User: The target is a DUF721 domain-containing protein from Gammaproteobacteria.

Target sequence: MSFSKLKKILNSKGHDNLENLLQRAKDTEILNKFLIRNLDDDISSHIVSCSLNKNGNLTVFCDSSAWLAKLRYQKNTILEIVRQKYPHAANCEIKITGNTAKN

Starting minibinder: SKSKREEILELAEEAKEKVDDSNREARALINFFQNVALLEDSGDDEYKEFFEENFDKFKEILKIIIKNQ

Co-folded model of the target and the binder:
């Protein structure tokens, strides 16, 4: 299904801010790909996602407690990679996904 | 009971399984909704508020994507 078709279906159901959501999704995709492409594959395969808010707080989600500890050792490296494209990034937190940590 | 967060994460996983890799915009939306749901309980009020405000919309969009693959 093309995006054009999806947009028509959603507009007919009254979802009129889809373009804003898509732009935010594209920005997040660009960030995630940039970070993953600049890390070693053995590290990046354990990153589930990352996000950067407007205040410069970078959050990186990983898939296990072992990798949480290892990625926390890499926080400055991760932050400096992201700052190459996003200079407002100011700090980095590493978190495990909610499926392994209870809400 | 299943939380709103868990519901979105489950729908996002089902949508990922059903959406063709070539449909990049749908996949970008699915990944974004998954990311917001992961961040909802992170202590960042921005993501918590955004998730709460948009939960019904995320759910509806994911269901439409799943149905119309």
């Amino acid at each position: 299904m093309s995006f054009s078709k999806l947009k028509k279906i959603l507009n007919s159901k009254g979802h009129d801010n889809l373009e804003n959501l898509l732009q935010r999704a594209k920005d997040t995709e660009i960030l995630n790909k940039f970070l993953i492409r600049n890390l070693d594959d053995d590290i990046s395969s354990h990153i589930v996602s990352c996000s950067l808010n407007k205040n410069g707080n970078l959050t990186v989600f990983c898939d296990s407690s072992a990798w949480l500890a290892k990625l926390r050792y890499q926080k400055n490296t991760i932050l400096e990679i992201v700052r190459q494209k996003y200079p407002h990034a100011a700090n980095c937190e590493i978190k495990i996904t909610g499926n392994t940590a209870k809400n | 009971s299943k939380s709103k967060r868990e519901e979105i994460l489950e729908l996002a996983e089902e949508a990922k399984e059903k959406v063709d890799d070539s449909n990049r915009e749908a996949r970008a939306l699915i990944n974004f909704f998954q990311n917001v749901a992961l961040l909802e309980d992170s202590g960042d009020d921005e993501y918590k508020e955004f998730f709460e405000e948009n939960f019904d919309k995320f759910k509806e969009i994911l269901k439409i994507i799943i149905k119309n693959q």

All structures and binding effects here are computed, not measured. What happens with binder tyrosine 47 to phenylalanine and phenylalanine 50 to alanine?

Advisor: Predicted affinity is much lower. In the binder's third helix, Tyr47 rests against target Asn53, and Phe50 against target Leu21 and Arg24. Phe47 only grazes the target's Ser51, while Ala50 makes no lasting contact. Losing a ring's worth of packing probably hurts, though the two substitutions cannot be separated.

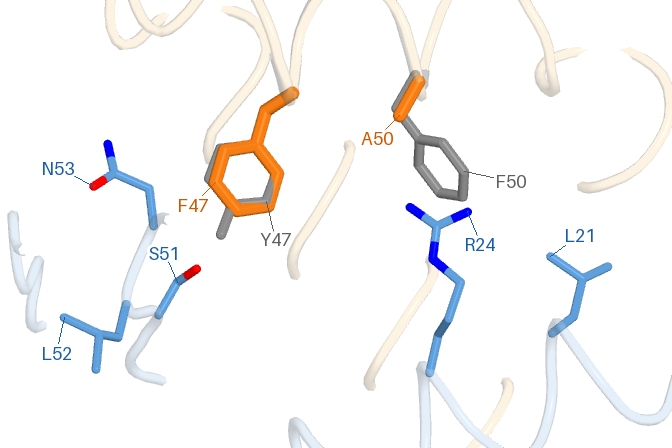
Tyrosine 47 to phenylalanine and phenylalanine 50 to alanine near target Leu21, Arg24 and Asn53, with old side chains gray, new ones orange and target residues blue. Only one of the repeated predictions is pictured each time, with dashes for its possible hydrogen bonds; a bond that most other predictions lack is treated as absent in the text.

User: Back on the starting baseline, what about glutamate 46 to leucine?

Advisor: It scores below the baseline. Glu46 lightly touches target Arg24, Asn53 and Lys54, whereas leucine packs on Asn53 alone. An acid may suit those positive neighbors better.

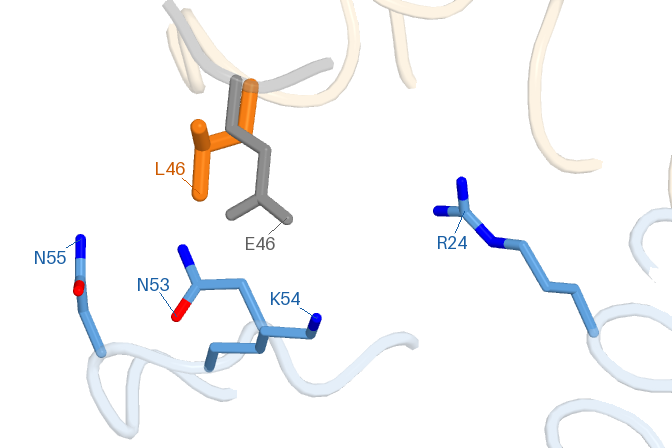
Glutamate 46 to leucine beside target Arg24, Asn53 and Lys54.

User: Asparagine 23 to glutamine, leucine 38 to isoleucine and serine 42 to tyrosine?

Advisor: The modelled interaction gets weaker. Gln23 keeps the hydrogen bond to the backbone of target Met1. In the second helix, Ile38 loses leucine's packing on target Phe61. Tyr42 trades a backbone hydrogen bond to target Lys95 for contacts with Phe61, Thr97 and Gly98, without an overall benefit.

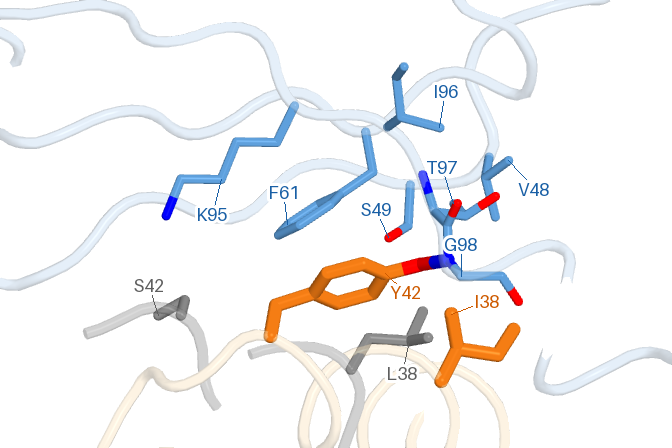
Serine 42 to tyrosine and leucine 38 to isoleucine near target Phe61, Lys95 and Thr97.

User: How about phenylalanine 33 to tyrosine, lysine 57 to glutamate and asparagine 68 to arginine?

Advisor: This mutant underperforms in silico. Tyr33 still meets target Leu21, and Arg68 adds target Ile9 to its contact with Met1. Glu57 retains packing on target His15 and Leu21 but drops lysine's hydrogen bond to Asn17. That loss may matter, although binder Asn54 picks up a bond to the same residue.

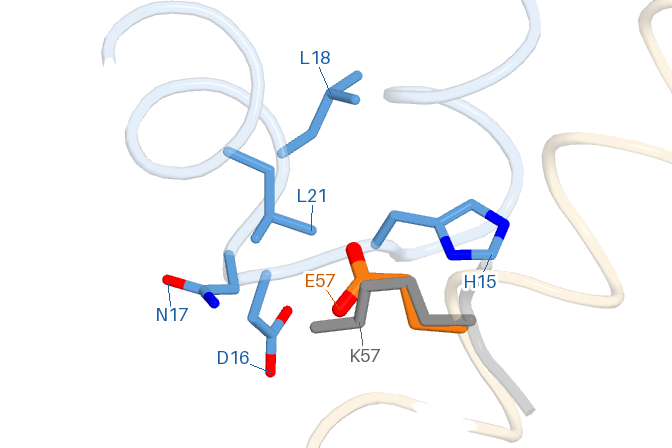
Lysine 57 to glutamate near target His15, Asn17 and Leu21.

User: Glutamate 25 to phenylalanine, leucine 29 to tyrosine and aspartate 41 to serine?

Advisor: Predicted affinity is about unchanged, so the baseline stays. Phe25 only brushes the target, where glutamate lies against Phe3 and Leu22. Tyr29 swaps target Leu21 and Leu22 for Phe3, Leu6 and Ala25, and neither residue at 41 makes lasting contact. Gains and losses may cancel.

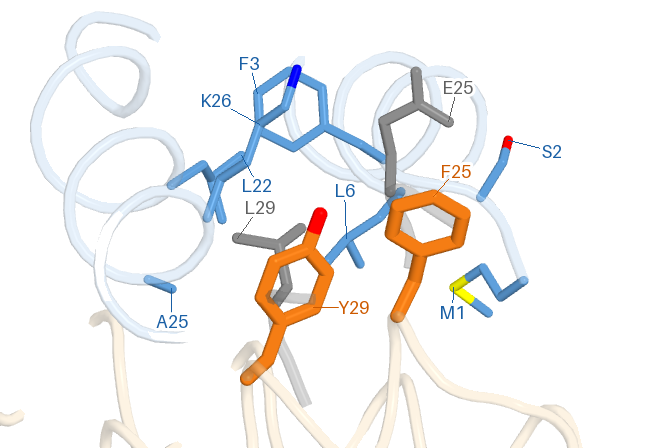
Leucine 29 to tyrosine and glutamate 25 to phenylalanine near target Phe3, Leu6 and Leu22.

User: Leucine 29 to glutamate, phenylalanine 33 to histidine and phenylalanine 50 to tyrosine?

Advisor: It scores far below the baseline, and the binder cannot be placed reliably. All three original side chains touch target Leu21. Making them more polar plausibly spoils a shared hydrophobic patch, but the new contacts are unknown.

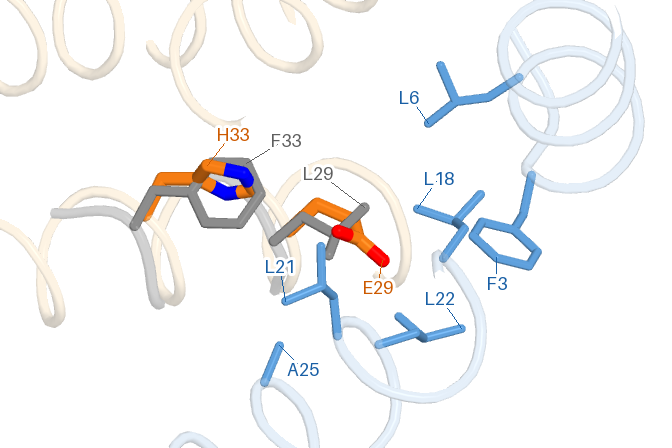
Leucine 29 to glutamate and phenylalanine 33 to histidine, overlaid on the baseline pose near target Leu21 and Leu22.

User: What of arginine 5 to histidine, leucine 39 to phenylalanine and asparagine 54 to leucine?

Advisor: The modelled interaction gets much weaker. His5, in the first helix, loses arginine's contact with target Gly98, and Leu54 adds only glancing contacts. Phe39 keeps target Thr59 and Phe61 and adds Cys50 and Ser51, yet binder Phe33, Glu60 and Ile64 each lose a partner. The bigger ring may disturb the fit, though it is not tested alone.

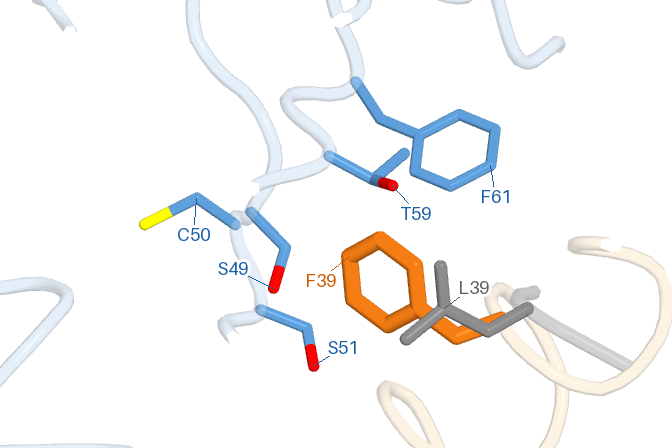
Leucine 39 to phenylalanine near target Ser51, Thr59 and Phe61.

User: Leucine 9 to histidine, asparagine 23 to phenylalanine and lysine 57 to serine?

Advisor: Predicted affinity is lower. Position 9 has no stable contact either way. Phe23 lacks asparagine's hydrogen bond to target Met1, and the short Ser57 gives up lysine's packing on target His15 and Leu21 and its bond to Asn17. Either loss could contribute.

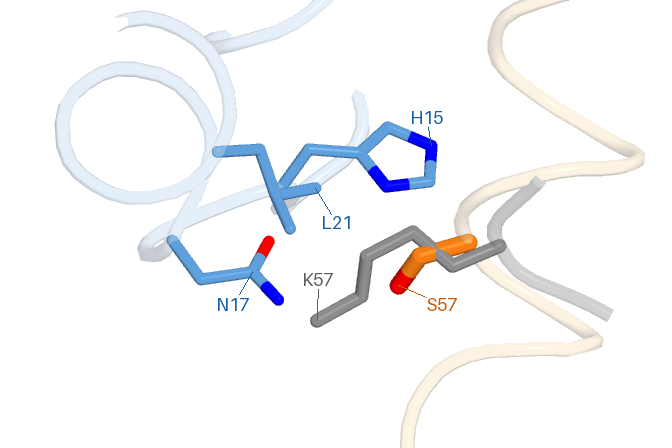
Lysine 57 to serine near target His15, Asn17 and Leu21.

User: And isoleucine 61 to glutamate alone?

Advisor: It underperforms badly in silico. Ile61, in the third helix, packs against target Leu10. With glutamate the binder adopts a different pose, where Glu61 forms a salt bridge with target Lys5 and touches Ile9. The original hydrophobic site probably accommodates a charge poorly.

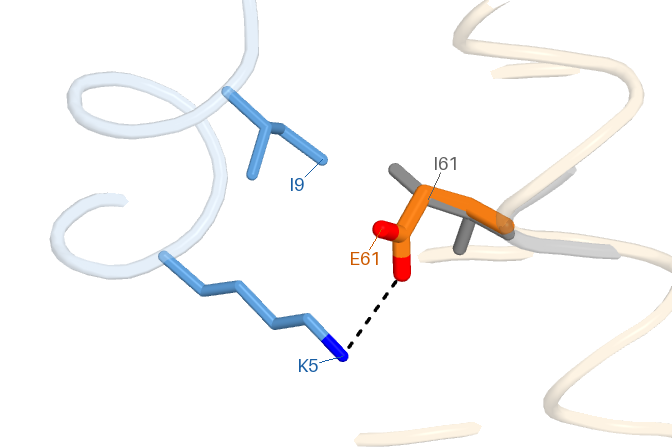
Isoleucine 61 to glutamate near target Lys5 and Ile9, with the baseline binder overlaid on the mutant's pose.

User: Aspartate 41 to glutamine, aspartate 44 to leucine and glutamine 69 to lysine?

Advisor: The mutant scores about level with the baseline and is not kept. In the loop after the second helix, Leu44 exchanges a hydrogen bond to target Asn53 for packing on Thr59 and Phe61, perhaps an even trade. Gln41 and Lys69 scarcely reach the target.

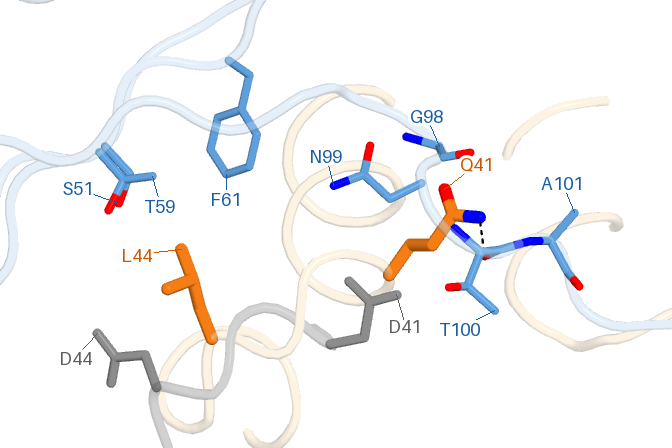
Aspartate 44 to leucine and aspartate 41 to glutamine near target Thr59, Phe61 and Asn99.

User: Glutamate 25 to glutamine, leucine 29 to methionine and asparagine 35 to tyrosine?

Advisor: Predicted affinity is far lower. Gln25 loses target Leu22, while Met29 exchanges target Leu21 for Phe3. Asn35 hydrogen-bonds to target Ser49 and the Cys50 backbone; tyrosine instead leans on Thr28 and Ser49. The ring may be too bulky beside this strand, and binder Phe33 also loses touch with Leu21.

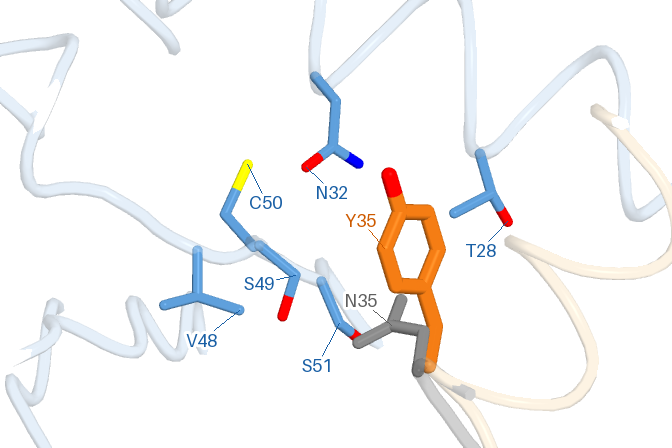
Asparagine 35 to tyrosine near target Thr28, Ser49 and Cys50.

User: What does glutamate 25 to isoleucine do?

Advisor: The modelled interaction stays much the same, as does the baseline. Isoleucine packs on target Phe3 and Leu22 just as glutamate does, suggesting that the charge is dispensable here.

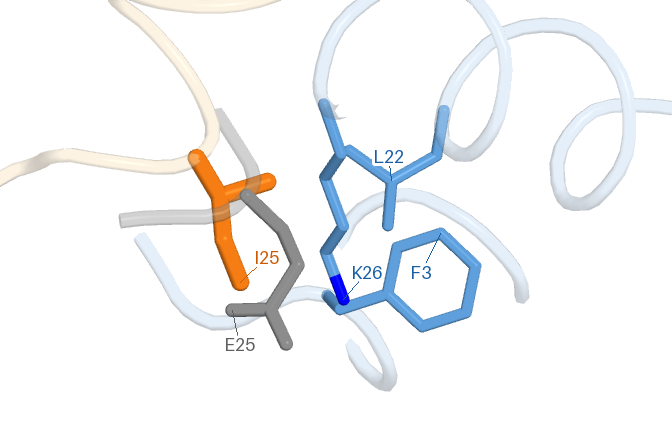
Glutamate 25 to isoleucine near target Phe3, Leu22 and Lys26.

User: Isoleucine 61 to tryptophan?

Advisor: This scores far below the baseline. Tryptophan keeps target Leu10 and also reaches His15, Leu18 and Leu21, but binder Phe33 loses Leu21 and binder Glu60 moves from His15 to Lys13. The large ring probably crowds its neighbors, so hydrophobicity alone seems insufficient.

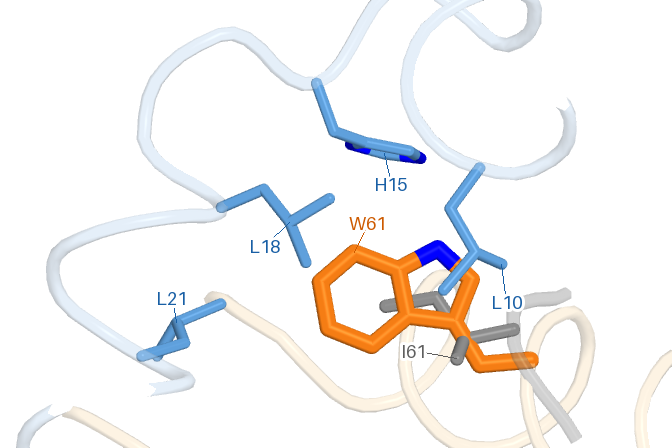
Isoleucine 61 to tryptophan among target Leu10, His15, Leu18 and Leu21.

User: Phenylalanine 33 to proline and leucine 38 to methionine?

Advisor: The pair outperforms the baseline in silico and replaces it. Pro33 gives up target Leu21, while Met38 packs on target Phe61 as leucine does. The pose shifts, bringing binder Glu25, Ala26 and Leu29 against target Ser2, Met1 and Leu6, respectively, as some other contacts lapse. Proline usually strains a helix, and the contacts do not reveal which substitution helps.

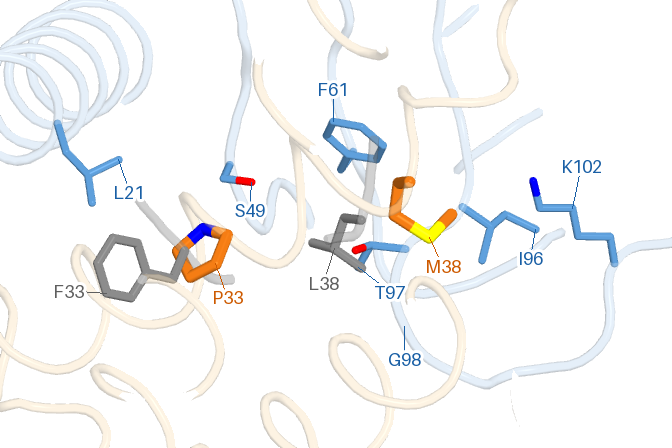
Leucine 38 to methionine and phenylalanine 33 to proline near target Phe61 and Leu21.

User: From that baseline, phenylalanine 32 to aspartate and glutamate 46 to methionine?

Advisor: The modelled interaction gets far weaker, with no trustworthy pose. In the baseline, Phe32 covers target Leu21, Arg24, Ala25 and Thr28, while Glu46 forms a salt bridge with Arg24 and a hydrogen bond to the Lys54 backbone. The mutant probably sacrifices both broad packing and a charge pair.

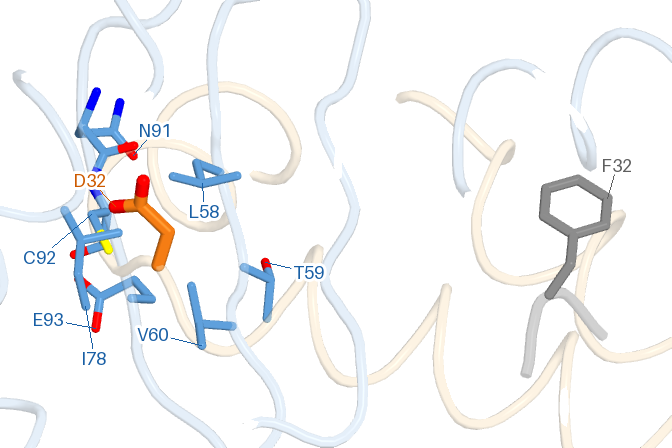
Phenylalanine 32 to aspartate, overlaid on the baseline pose, with target Leu58, Thr59 and Val60 drawn.

User: Glutamate 25 to phenylalanine, this time alone?

Advisor: Predicted affinity is lower. The ring keeps target Phe3 and trades Ser2 for Leu6, while binder Ala26, Leu29 and Phe32 each lose a contact. It may fit this shifted pose poorly; the earlier neutral result involves a different baseline and two accompanying substitutions.

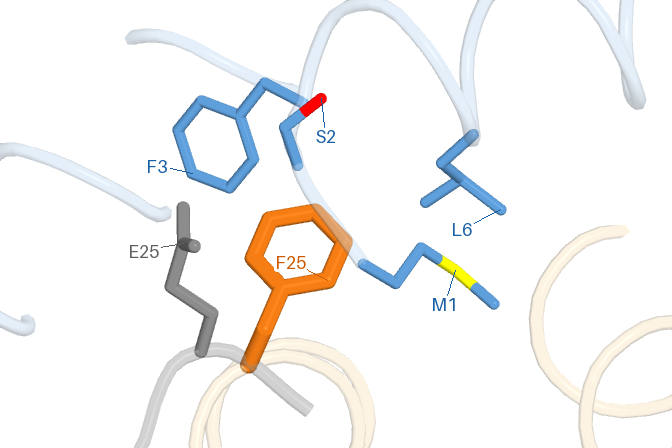
Glutamate 25 to phenylalanine near target Ser2, Phe3 and Leu6.

User: Asparagine 35 to leucine?

Advisor: It scores above the baseline and is carried forward. Asparagine hydrogen-bonds to target Ser49 and touches Phe61. Leucine forgoes the bond but packs across Ser49, Cys50, Ser51 and Phe61, and binder Met38 and Leu39 gain contacts too. A medium-sized hydrophobic side chain seems to fit these strands better than asparagine or the bulkier tyrosine.

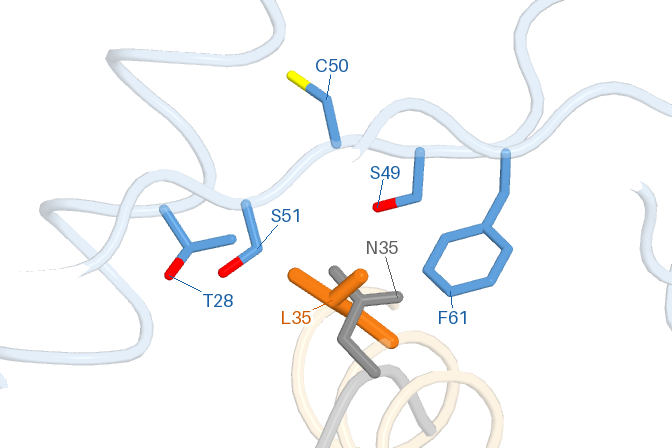
Asparagine 35 to leucine near target Ser49, Cys50, Ser51 and Phe61.

User: Tyrosine 47 to aspartate, lysine 57 to glutamate and isoleucine 61 to threonine?

Advisor: The mutant underperforms heavily in silico. Asp47 gains a salt bridge to target Arg24, which tyrosine only skims. However, Glu57 touches target His15 in place of lysine's packing on Leu18 and Leu21 and its bond to the Asp16 backbone. Thr61 keeps target Leu10 but loses Leu6. The lost hydrophobic contacts likely outweigh the new charge pair.

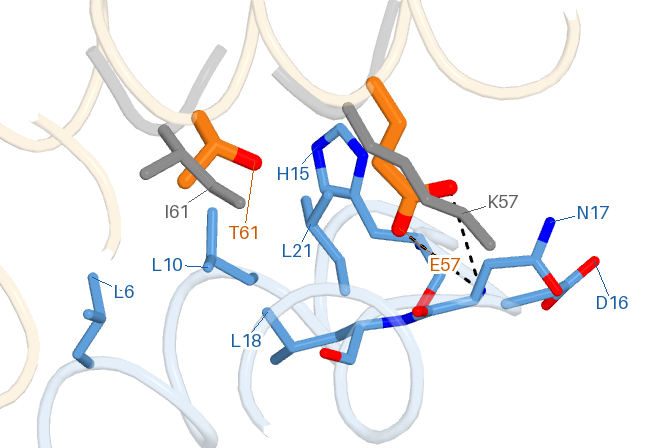
Lysine 57 to glutamate and isoleucine 61 to threonine near target Leu6, Leu10, His15 and Leu21.

User: Aspartate 21 to glutamate, proline 33 to phenylalanine and serine 42 to glutamate?

Advisor: The modelled interaction gets stronger, and all three are kept. Glu42 retains serine's packing on target Phe61 and Lys95 and turns a hydrogen bond with Lys95 into a salt bridge. Glu21, in a loop, just reaches target Lys102, and the restored Phe33 lightly touches target Leu21. The salt bridge and removal of a helix proline are both plausible causes, but neither is isolated.

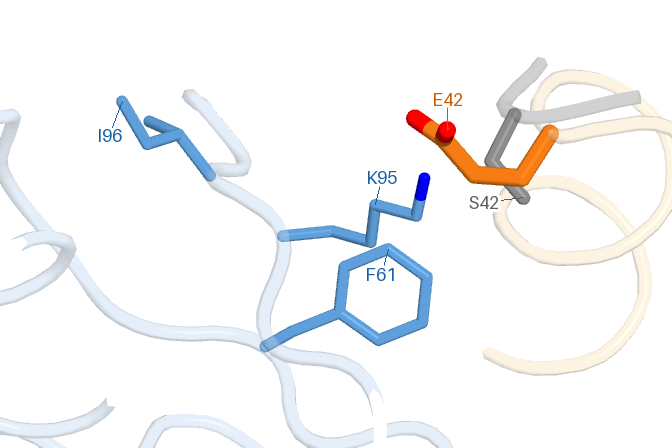
Serine 42 to glutamate near target Phe61 and Lys95.

User: Which design comes out best, and what does this target want?

Advisor: That last mutant does, scoring far above the start with a confidently predicted interface. It differs by Glu21, Leu35, Met38 and Glu42.

Final sequence: SKSKREEILELAEEAKEKVDESNREARALINFFQLVAMLEDEGDDEYKEFFEENFDKFKEILKIIIKNQ

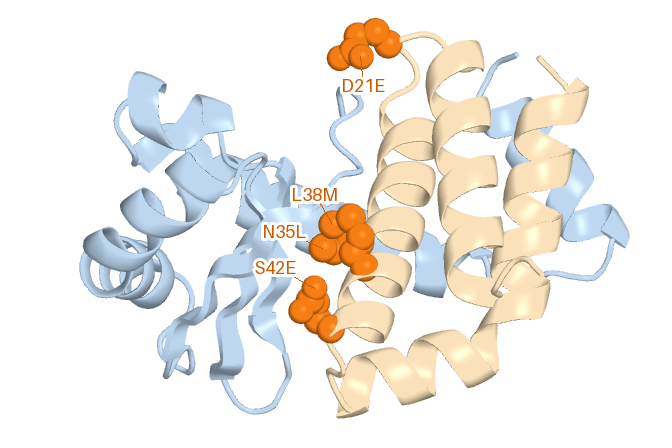
The final complex, with the target pale blue, the binder pale orange and side chains that differ from the start as orange spheres.

The predictions favor hydrophobic coverage of two target surfaces. On the helical one, binder Leu29, Phe32 and Phe50 cover the region around target Leu21, while Ile61 meets Leu10. On the strands, binder Leu35, Met38 and Leu39 surround target Phe61. Leucine at 35 and isoleucine at 61 have the clearest support, from single substitutions.

Around these patches, the predictions favor binder glutamates at 42 and 46, near target Lys95 and Lys54, and lysine at 57 beside target Asn17, though the evidence for 42 and 57 comes from combined changes. They disfavor charge or great bulk at 61 and leucine at 46. More tentatively, they argue against large rings at 25, 35 and 39, and against shrinking or charging the side chains that cover target Leu21.